# A nanobody against camphor resistance protein CrcB

The target was camphor resistance protein CrcB from Hyphomicrobiales, possibly a single domain of it.

Target sequence: MICLTGVRAMAADGLITVRSSYAAKETMERLEAEVKAKGLTVFARVDHTAGAAAVGLRLRPTDLLIFGNAKGGTPLMQAAQTISIDLPLKAMVWQDESGAAWLSYNDPAWLAKRHGLGSDVQPTVDALSGALRALAKAAAGIP

Starting nanobody, numbered sequentially: DVQLQASGGGSVQAGGSLRLSCVASQNISRFDTVGWYRQVPGSQRERVALIYDDDTEYAGSVEGRFTISRDNAKNSIYLQMNNLKPEDSAVYYCRAGDFGQYWGQGTQVTVSS

This is the structural model for those sequences.
Amino acid sequence: MICLTGVRAMAADGLITVRSSYAAKETMERLEAEVKAKGLTVFARVDHTAGAAAVGLRLRPTDLLIFGNAKGGTPLMQAAQTISIDLPLKAMVWQDESGAAWLSYNDPAWLAKRHGLGSDVQPTVDALSGALRALAKAAAGIP
Amino acid sequence: DVQLQASGGGSVQAGGSLRLSCVASQNISRFDTVGWYRQVPGSQRERVALIYDDDTEYAGSVEGRFTISRDNAKNSIYLQMNNLKPEDSAVYYCRAGDFGQYWGQGTQVTVSS
């Protein structure tokens, strides 16, 4: 996979991270709006910063969106039921110690490989990868 | 439900050209990924060419010879295949959808040496 302009080098296998042009709060608002505009379902939003605050701990902005579509995800689970642990799709927005905001998500190709899926799901993996790339670029303001 | 109709296959001699077309029953401009895949009997389908958001990707074996394009006004996806080789013989399928769920029925390409 050719690395995208603006993509930070991977610290973890299968994690794609892009720099946001916006603060973390706005990046997440944009991401949620783009997910909805694509007709995807938002299943959950997990505000880890608020969760930390609720137990008296400080955490820099860290926010997770869980989203997807059963039509897209079910064929993968039919091919390998264990991939269900990694679905629905998810993306997170976070702020680093310098104040820069980032958007991270799992690489669908890496997820497919993790669960022993091969070329028979490649077309689905390609579509999910394109959709996630487009969502990330729109949310992060990447041209 | 989106229906895809593939056409343009046929028989050509090595070195020849073909242009595959795939017409969608609905507007395809909303799809971030559209592409062409091919299958030889007894093998899995393999990626040939993608329009992947705002970029294109090609299988190494066809790079420089094949060009994918889309015409959103005509709800169509194309594959221009130049300098065809016998190993390019396969059934070619177009694919679209937010999750790659829509397939064309396939069009046979046969390249004779």

All structures and effects on binding were computed predictions, not measurements.

## The CDR loops along the target helix

In the modelled complex, the variant with Thr33→Glu in CDR1 and Asp98→Leu in CDR3 bound far less favorably than the starting sequence, which remained the working design. Thr33 had rested on the target's helical Ala127, which Asp98 only grazed. The variant could not be placed reliably, so its contacts were unknown.

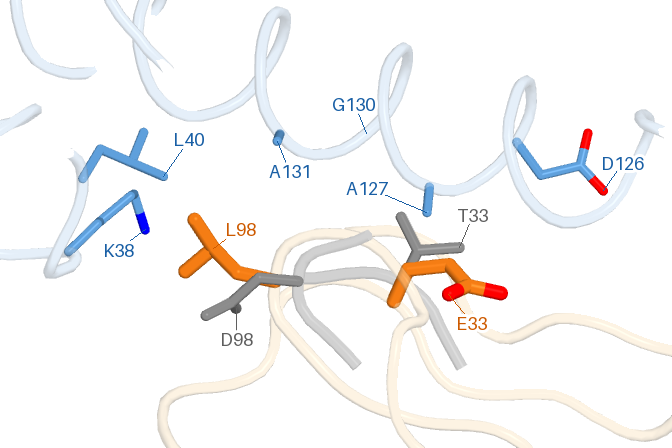
Thr33→Glu and Asp98→Leu near target Lys38, Asp126 and Ala127, with old side chains gray, new ones orange and target residues blue. In every panel, a dashed line is a polar contact in that particular model; the description keeps to bonds found in a majority of the models.

For Asp32→Phe, Asp53→Gln and Phe99→Arg together, predicted binding was far weaker. The aspartates had formed salt bridges with target Lys38 and Lys137, respectively, while Phe99 lay against target Leu40, Asn69, Gly72 and Leu128. No dependable pose emerged; losing the charge pairs or putting a charge among leucines could each have been responsible.

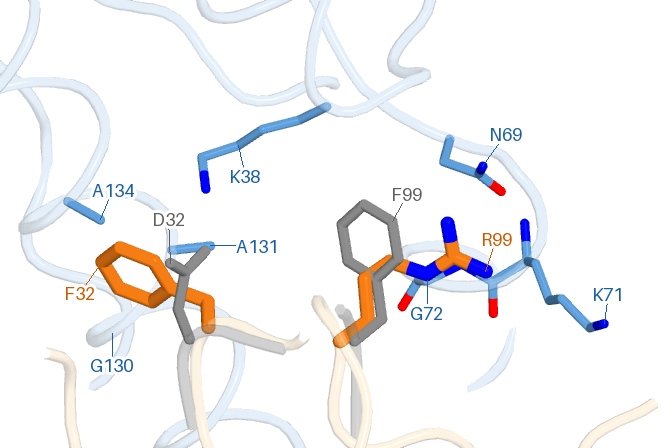
Phe99→Arg and Asp32→Phe, overlaid on the earlier pose, near target Lys38, Asn69 and Ala134.

Thr33→Lys alone was predicted to bind far more weakly, again without a settled pose. Since both lysine and glutamate had fared badly here, the likely problem was fitting a long, charged side chain against target Ala127, whatever its sign.

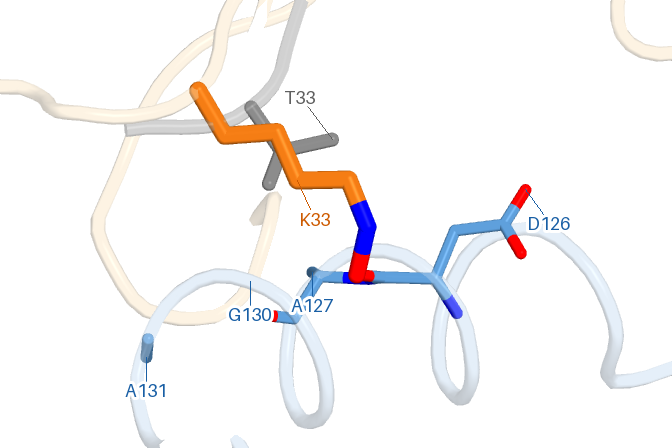
Thr33→Lys near target Asp126, Ala127 and Gly130.

With Asp32→Ser, Gly97→His and Gly100→Ala in place, the target was engaged far worse in the prediction. Serine could not reproduce Asp32's salt bridge to target Lys38, and both CDR3 glycines, which had skimmed target Ala127, gained bulk. The pose was too uncertain to separate these effects.

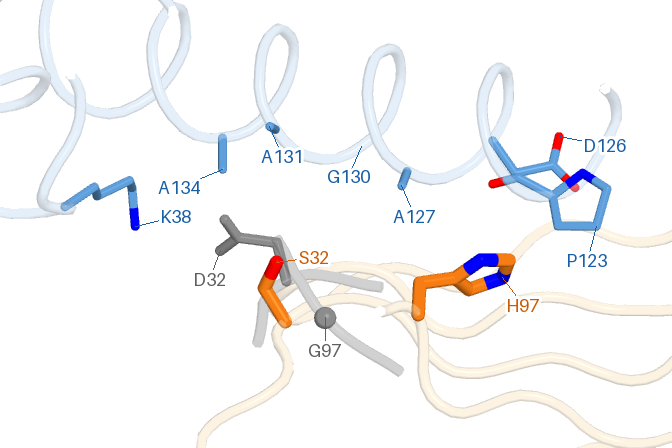
Asp32→Ser and Gly97→His near target Lys38, Pro123 and Ala127.

The computed verdict on Leu50→Arg with Phe99→Tyr was greatly reduced binding. Leu50 of CDR2 had leaned on target Asp126. Arginine might have paired with that acid, but no credible pose appeared. Tyrosine also brought a hydroxyl to a partly nonpolar site, so either substitution could have been costly.

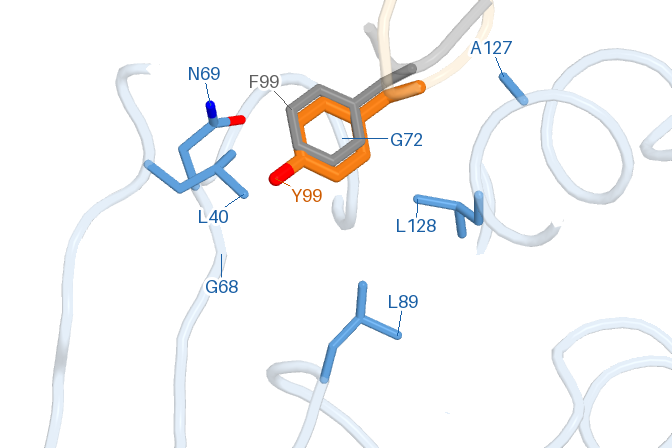
Phe99→Tyr near target Leu40, Asn69 and Leu128.

The Asp55→Thr and Asp98→Trp variant was predicted to bind less favorably than the working design. Asp55 of CDR2 had touched target Arg133, whereas Asp98 had contributed little direct contact. With the new pose unresolved, the contacts offered no explanation.

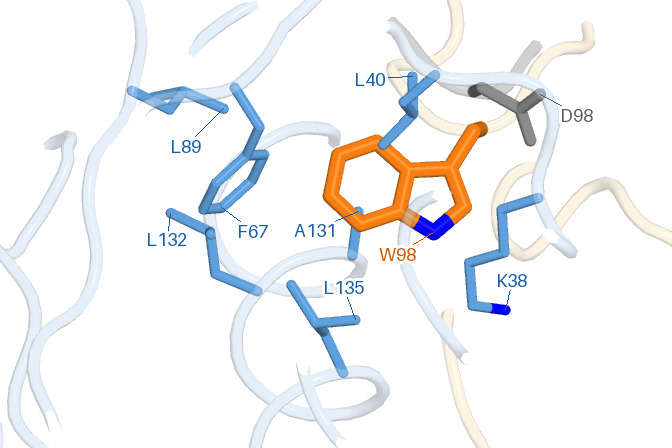
Asp98→Trp near target Lys38, Leu40 and Leu135.

## CDR2 and the tip of CDR3

For Tyr52→Lys with Asp55→Leu, predicted binding was about on par with the working design, which was retained. Tyr52 had covered target Ser129, Gly130 and Arg133, with a backbone hydrogen bond to the arginine. Lys52 gave up Arg133 but reached Asp126, while Leu55 still touched Arg133. An aromatic ring at position 52 therefore seemed dispensable.

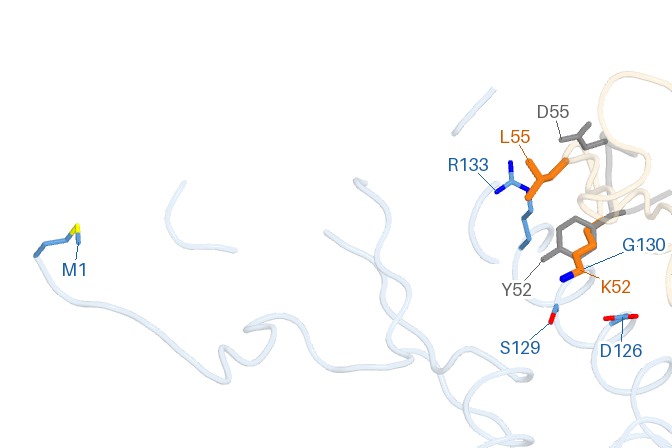
Tyr52→Lys and Asp55→Leu near target Asp126, Ser129, Gly130 and Arg133.

The combination of Tyr52→Met, Phe99→Trp and Gly100→Glu was predicted to bind far more strongly and became the working design. Trp99 kept the phenylalanine's partners, extended to target Phe67, Gly68, Leu89, Ala131 and Leu135, and made a backbone hydrogen bond with Gly72. Its larger ring plausibly filled this hydrophobic pocket better. Glu100 formed a salt bridge with target Lys71, and Met52 lay over target Asp126, Ser129 and Gly130. The variant did not isolate any one contribution.

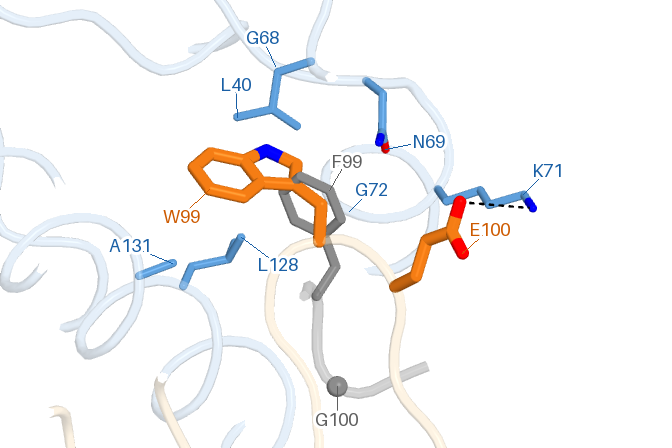
Phe99→Trp and Gly100→Glu near target Leu40, Lys71 and Leu128.

With Arg30→Glu, Asp54→Ala and Asp55→Pro in place, modelled engagement was far worse. Position 30 in CDR1 lost only a glancing contact with target Lys38. Ala54, however, lost the salt bridge to target Lys137, and Pro55 touched target Arg133 without the aspartate's charge pairing. Removing both acids from this basic patch may have mattered, as may proline's constraint on the loop.

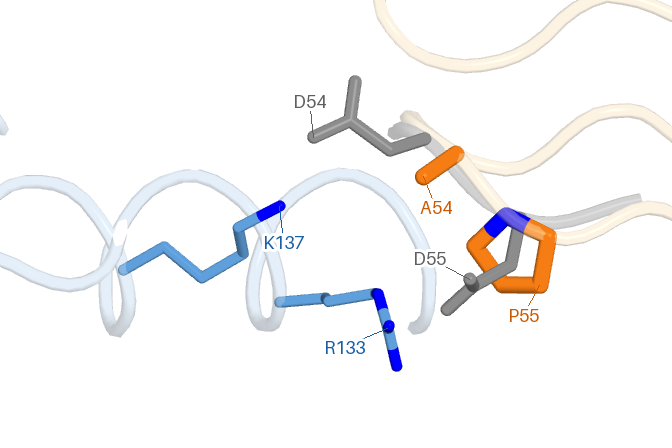
Asp54→Ala and Asp55→Pro near target Arg133 and Lys137.

The prediction for Asp53→Ser, Gly97→His and Gln101→Arg was greatly reduced binding. Ser53 replaced a salt bridge to target Lys137 with a backbone hydrogen bond. In CDR3, Arg101 largely lost the glutamine's close fit against target Thr124 and Ala127. His97 did reach target Pro123 and Ala127, but the added contact brought no net benefit.

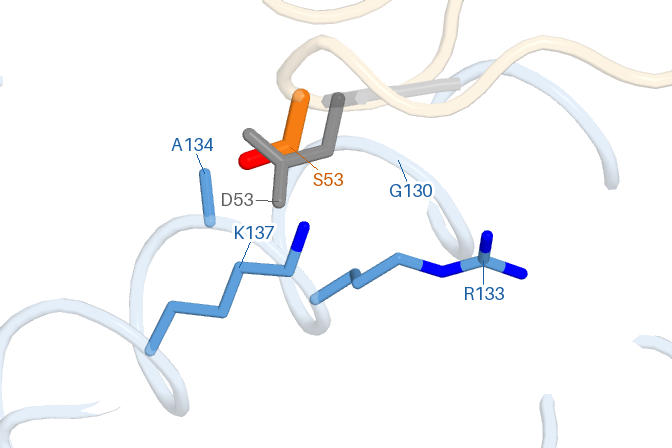
Asp53→Ser near target Arg133, Ala134 and Lys137.

## The helix face around target Ala127

The Gly97→Ala variant was predicted to bind more favorably and became the working design. The new methyl group settled against target Ala127, which glycine had scarcely reached, and the binder's Asp53 gained a salt bridge to target Arg133, although Thr33 slipped off Ala127. Both histidine variants had fared poorly, suggesting a gap suited to a small group.

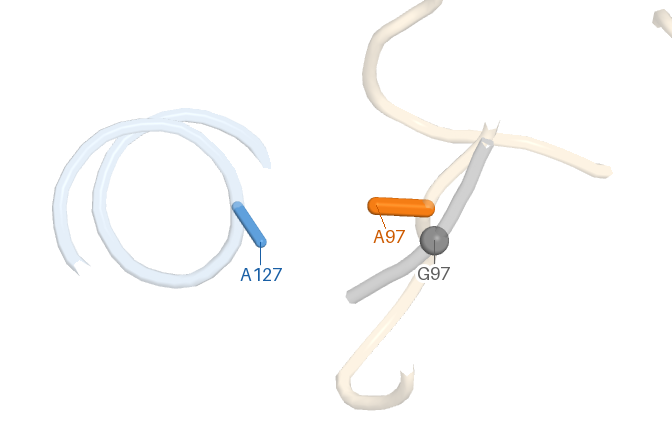
Gly97→Ala beside target Ala127.

For Arg30→Pro, Glu100→Ala and Gln101→Glu, computed binding was far weaker. Position 30 made no lasting contact before or after. Ala100 lost the salt bridge to target Lys71, while Glu101 kept a hydrogen bond to target Thr124 but no longer lay against Pro123 and Ala127. Either loss, or a proline-induced change in CDR1, could have contributed.

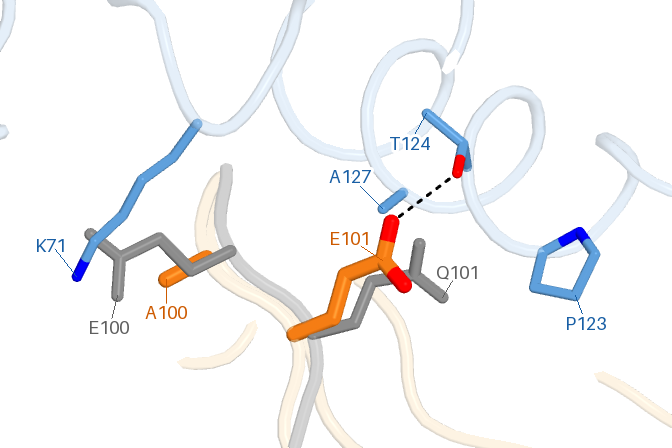
Glu100→Ala and Gln101→Glu near target Lys71, Pro123, Thr124 and Ala127.

Met52→Leu with Asp98→Val was predicted to bind far more weakly. Methionine had spanned target Ser129, Gly130 and Arg133, but branched leucine reached only Gly130, perhaps lacking the length of methionine, lysine or tyrosine. Val98 remained marginal to the interface, yet every variant replacing Asp98 had fared poorly, so a role in shaping CDR3 was also possible.

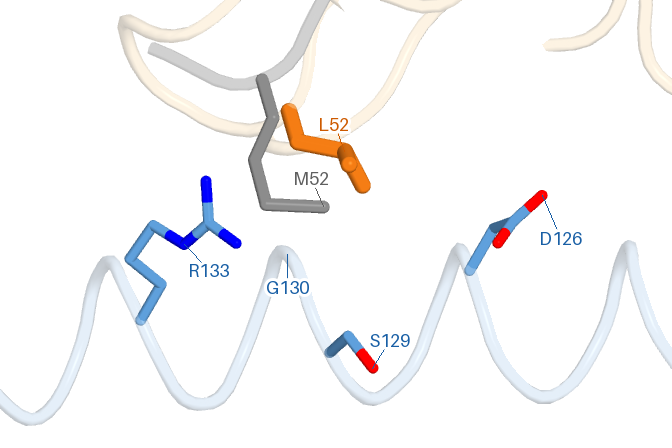
Met52→Leu near target Ser129, Gly130 and Arg133.

## The charged edges and the base of CDR1

With Asp53→Thr and Asp55→Asn in place, predicted engagement was far worse. Asp53 had paired with target Arg133 and Lys137, and Asp55 with Arg133. The neutral replacements merely rested on target Ala134 and Arg133, respectively. The binder's Asp54 took up salt bridges to both basic residues, apparently without compensating. Since Leu55 had been tolerated earlier, Asp53 seemed the more important acid.

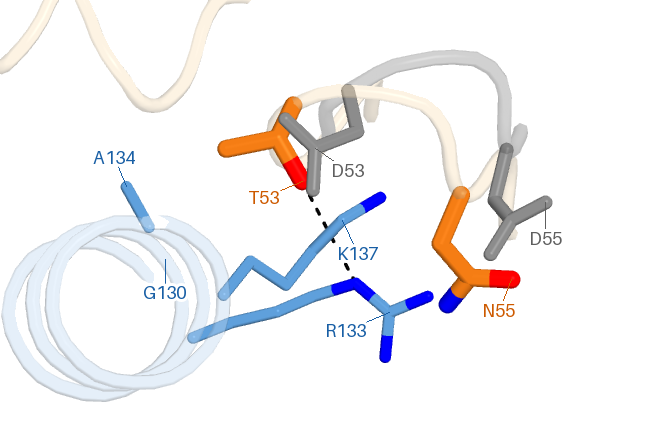
Asp53→Thr and Asp55→Asn near target Arg133, Ala134 and Lys137.

The computed verdict on Thr33→Ser with Val34→Leu was improved binding, and both entered the working design. Serine, like threonine, only brushed target Asp126 and Ala127, and position 34 had no lasting contact in either form. The binder's Asp32 regained its contact with target Ala134. These contacts explained little, though the substitutions may have adjusted how CDR1 sat.

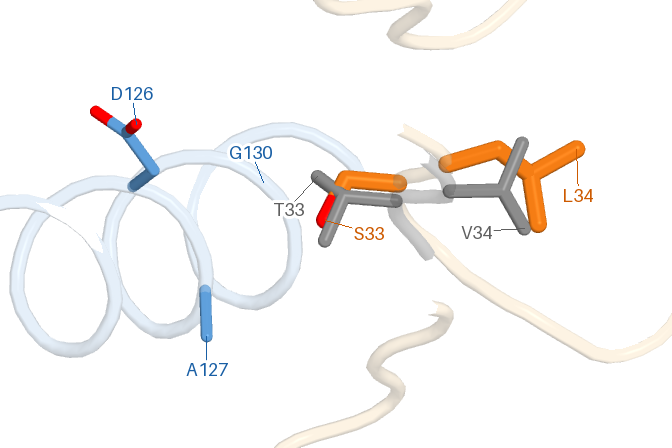
Thr33→Ser and Val34→Leu near target Asp126, Ala127 and Gly130.

In the modelled complex, the Glu100→Gly variant bound about as favorably as the working design, which kept its glutamate. The salt bridge to target Lys71 vanished, as did Trp99's hydrogen bond to target Asn69. That charge pair therefore appeared dispensable, making Trp99 or Met52 the likelier source of the gain when all three arrived together.

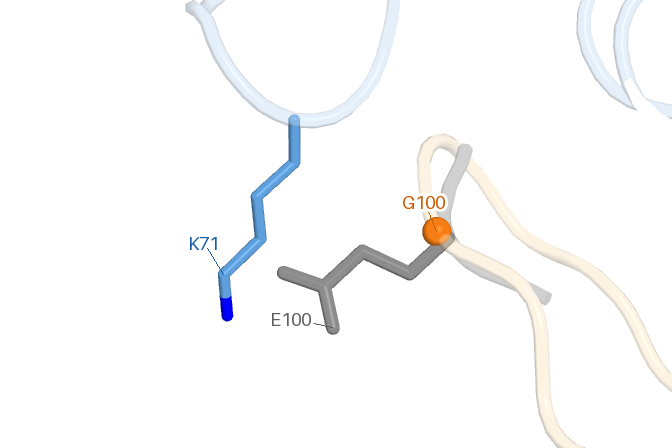
Glu100→Gly beside target Lys71.

## The interface as a whole

The best design carried Thr33→Ser, Val34→Leu, Tyr52→Met, Gly97→Ala, Phe99→Trp and Gly100→Glu. It was predicted to bind far better than the starting nanobody, with a confidently modelled interface.

Final sequence: DVQLQASGGGSVQAGGSLRLSCVASQNISRFDSLGWYRQVPGSQRERVALIMDDDTEYAGSVEGRFTISRDNAKNSIYLQMNNLKPEDSAVYYCRAADWEQYWGQGTQVTVSS

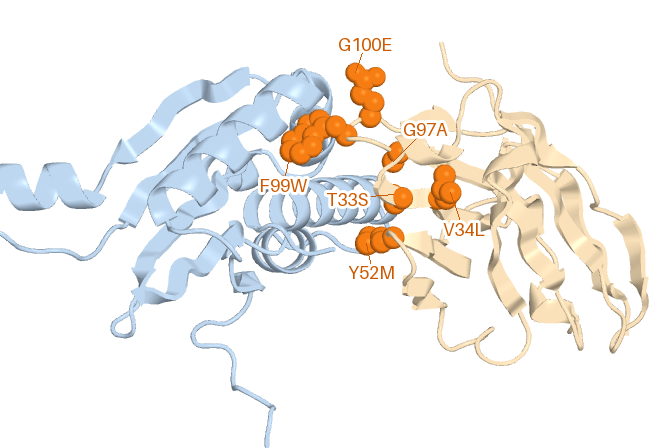
The final complex, with the target pale blue, the binder pale orange and side chains differing from the start as orange spheres.

The predictions favored a large, hydrophobic aromatic residue at binder position 99, with tryptophan occupying the pocket lined by target Leu40, Phe67, Leu89 and Leu128. Along the target helix, they favored alanine at binder position 97, a small residue at 33 and flexible methionine at 52. Gln101 held target Pro123, Thr124 and Ala127, while framework Tyr37 and Arg47, never varied, bonded to target Asp126.

At the edges, the predictions favored aspartates at binder positions 32 and 53, facing target Lys38 and the Arg133–Lys137 patch. Acids at 55 and especially 100 seemed more negotiable. The clearest thing to avoid was a long, charged residue at 33. Histidine at 97, leucine at 52, charge at 99 or 101, and replacing Asp98 or stripping acids from CDR2 also accompanied poorer predictions, though always in variants with several substitutions.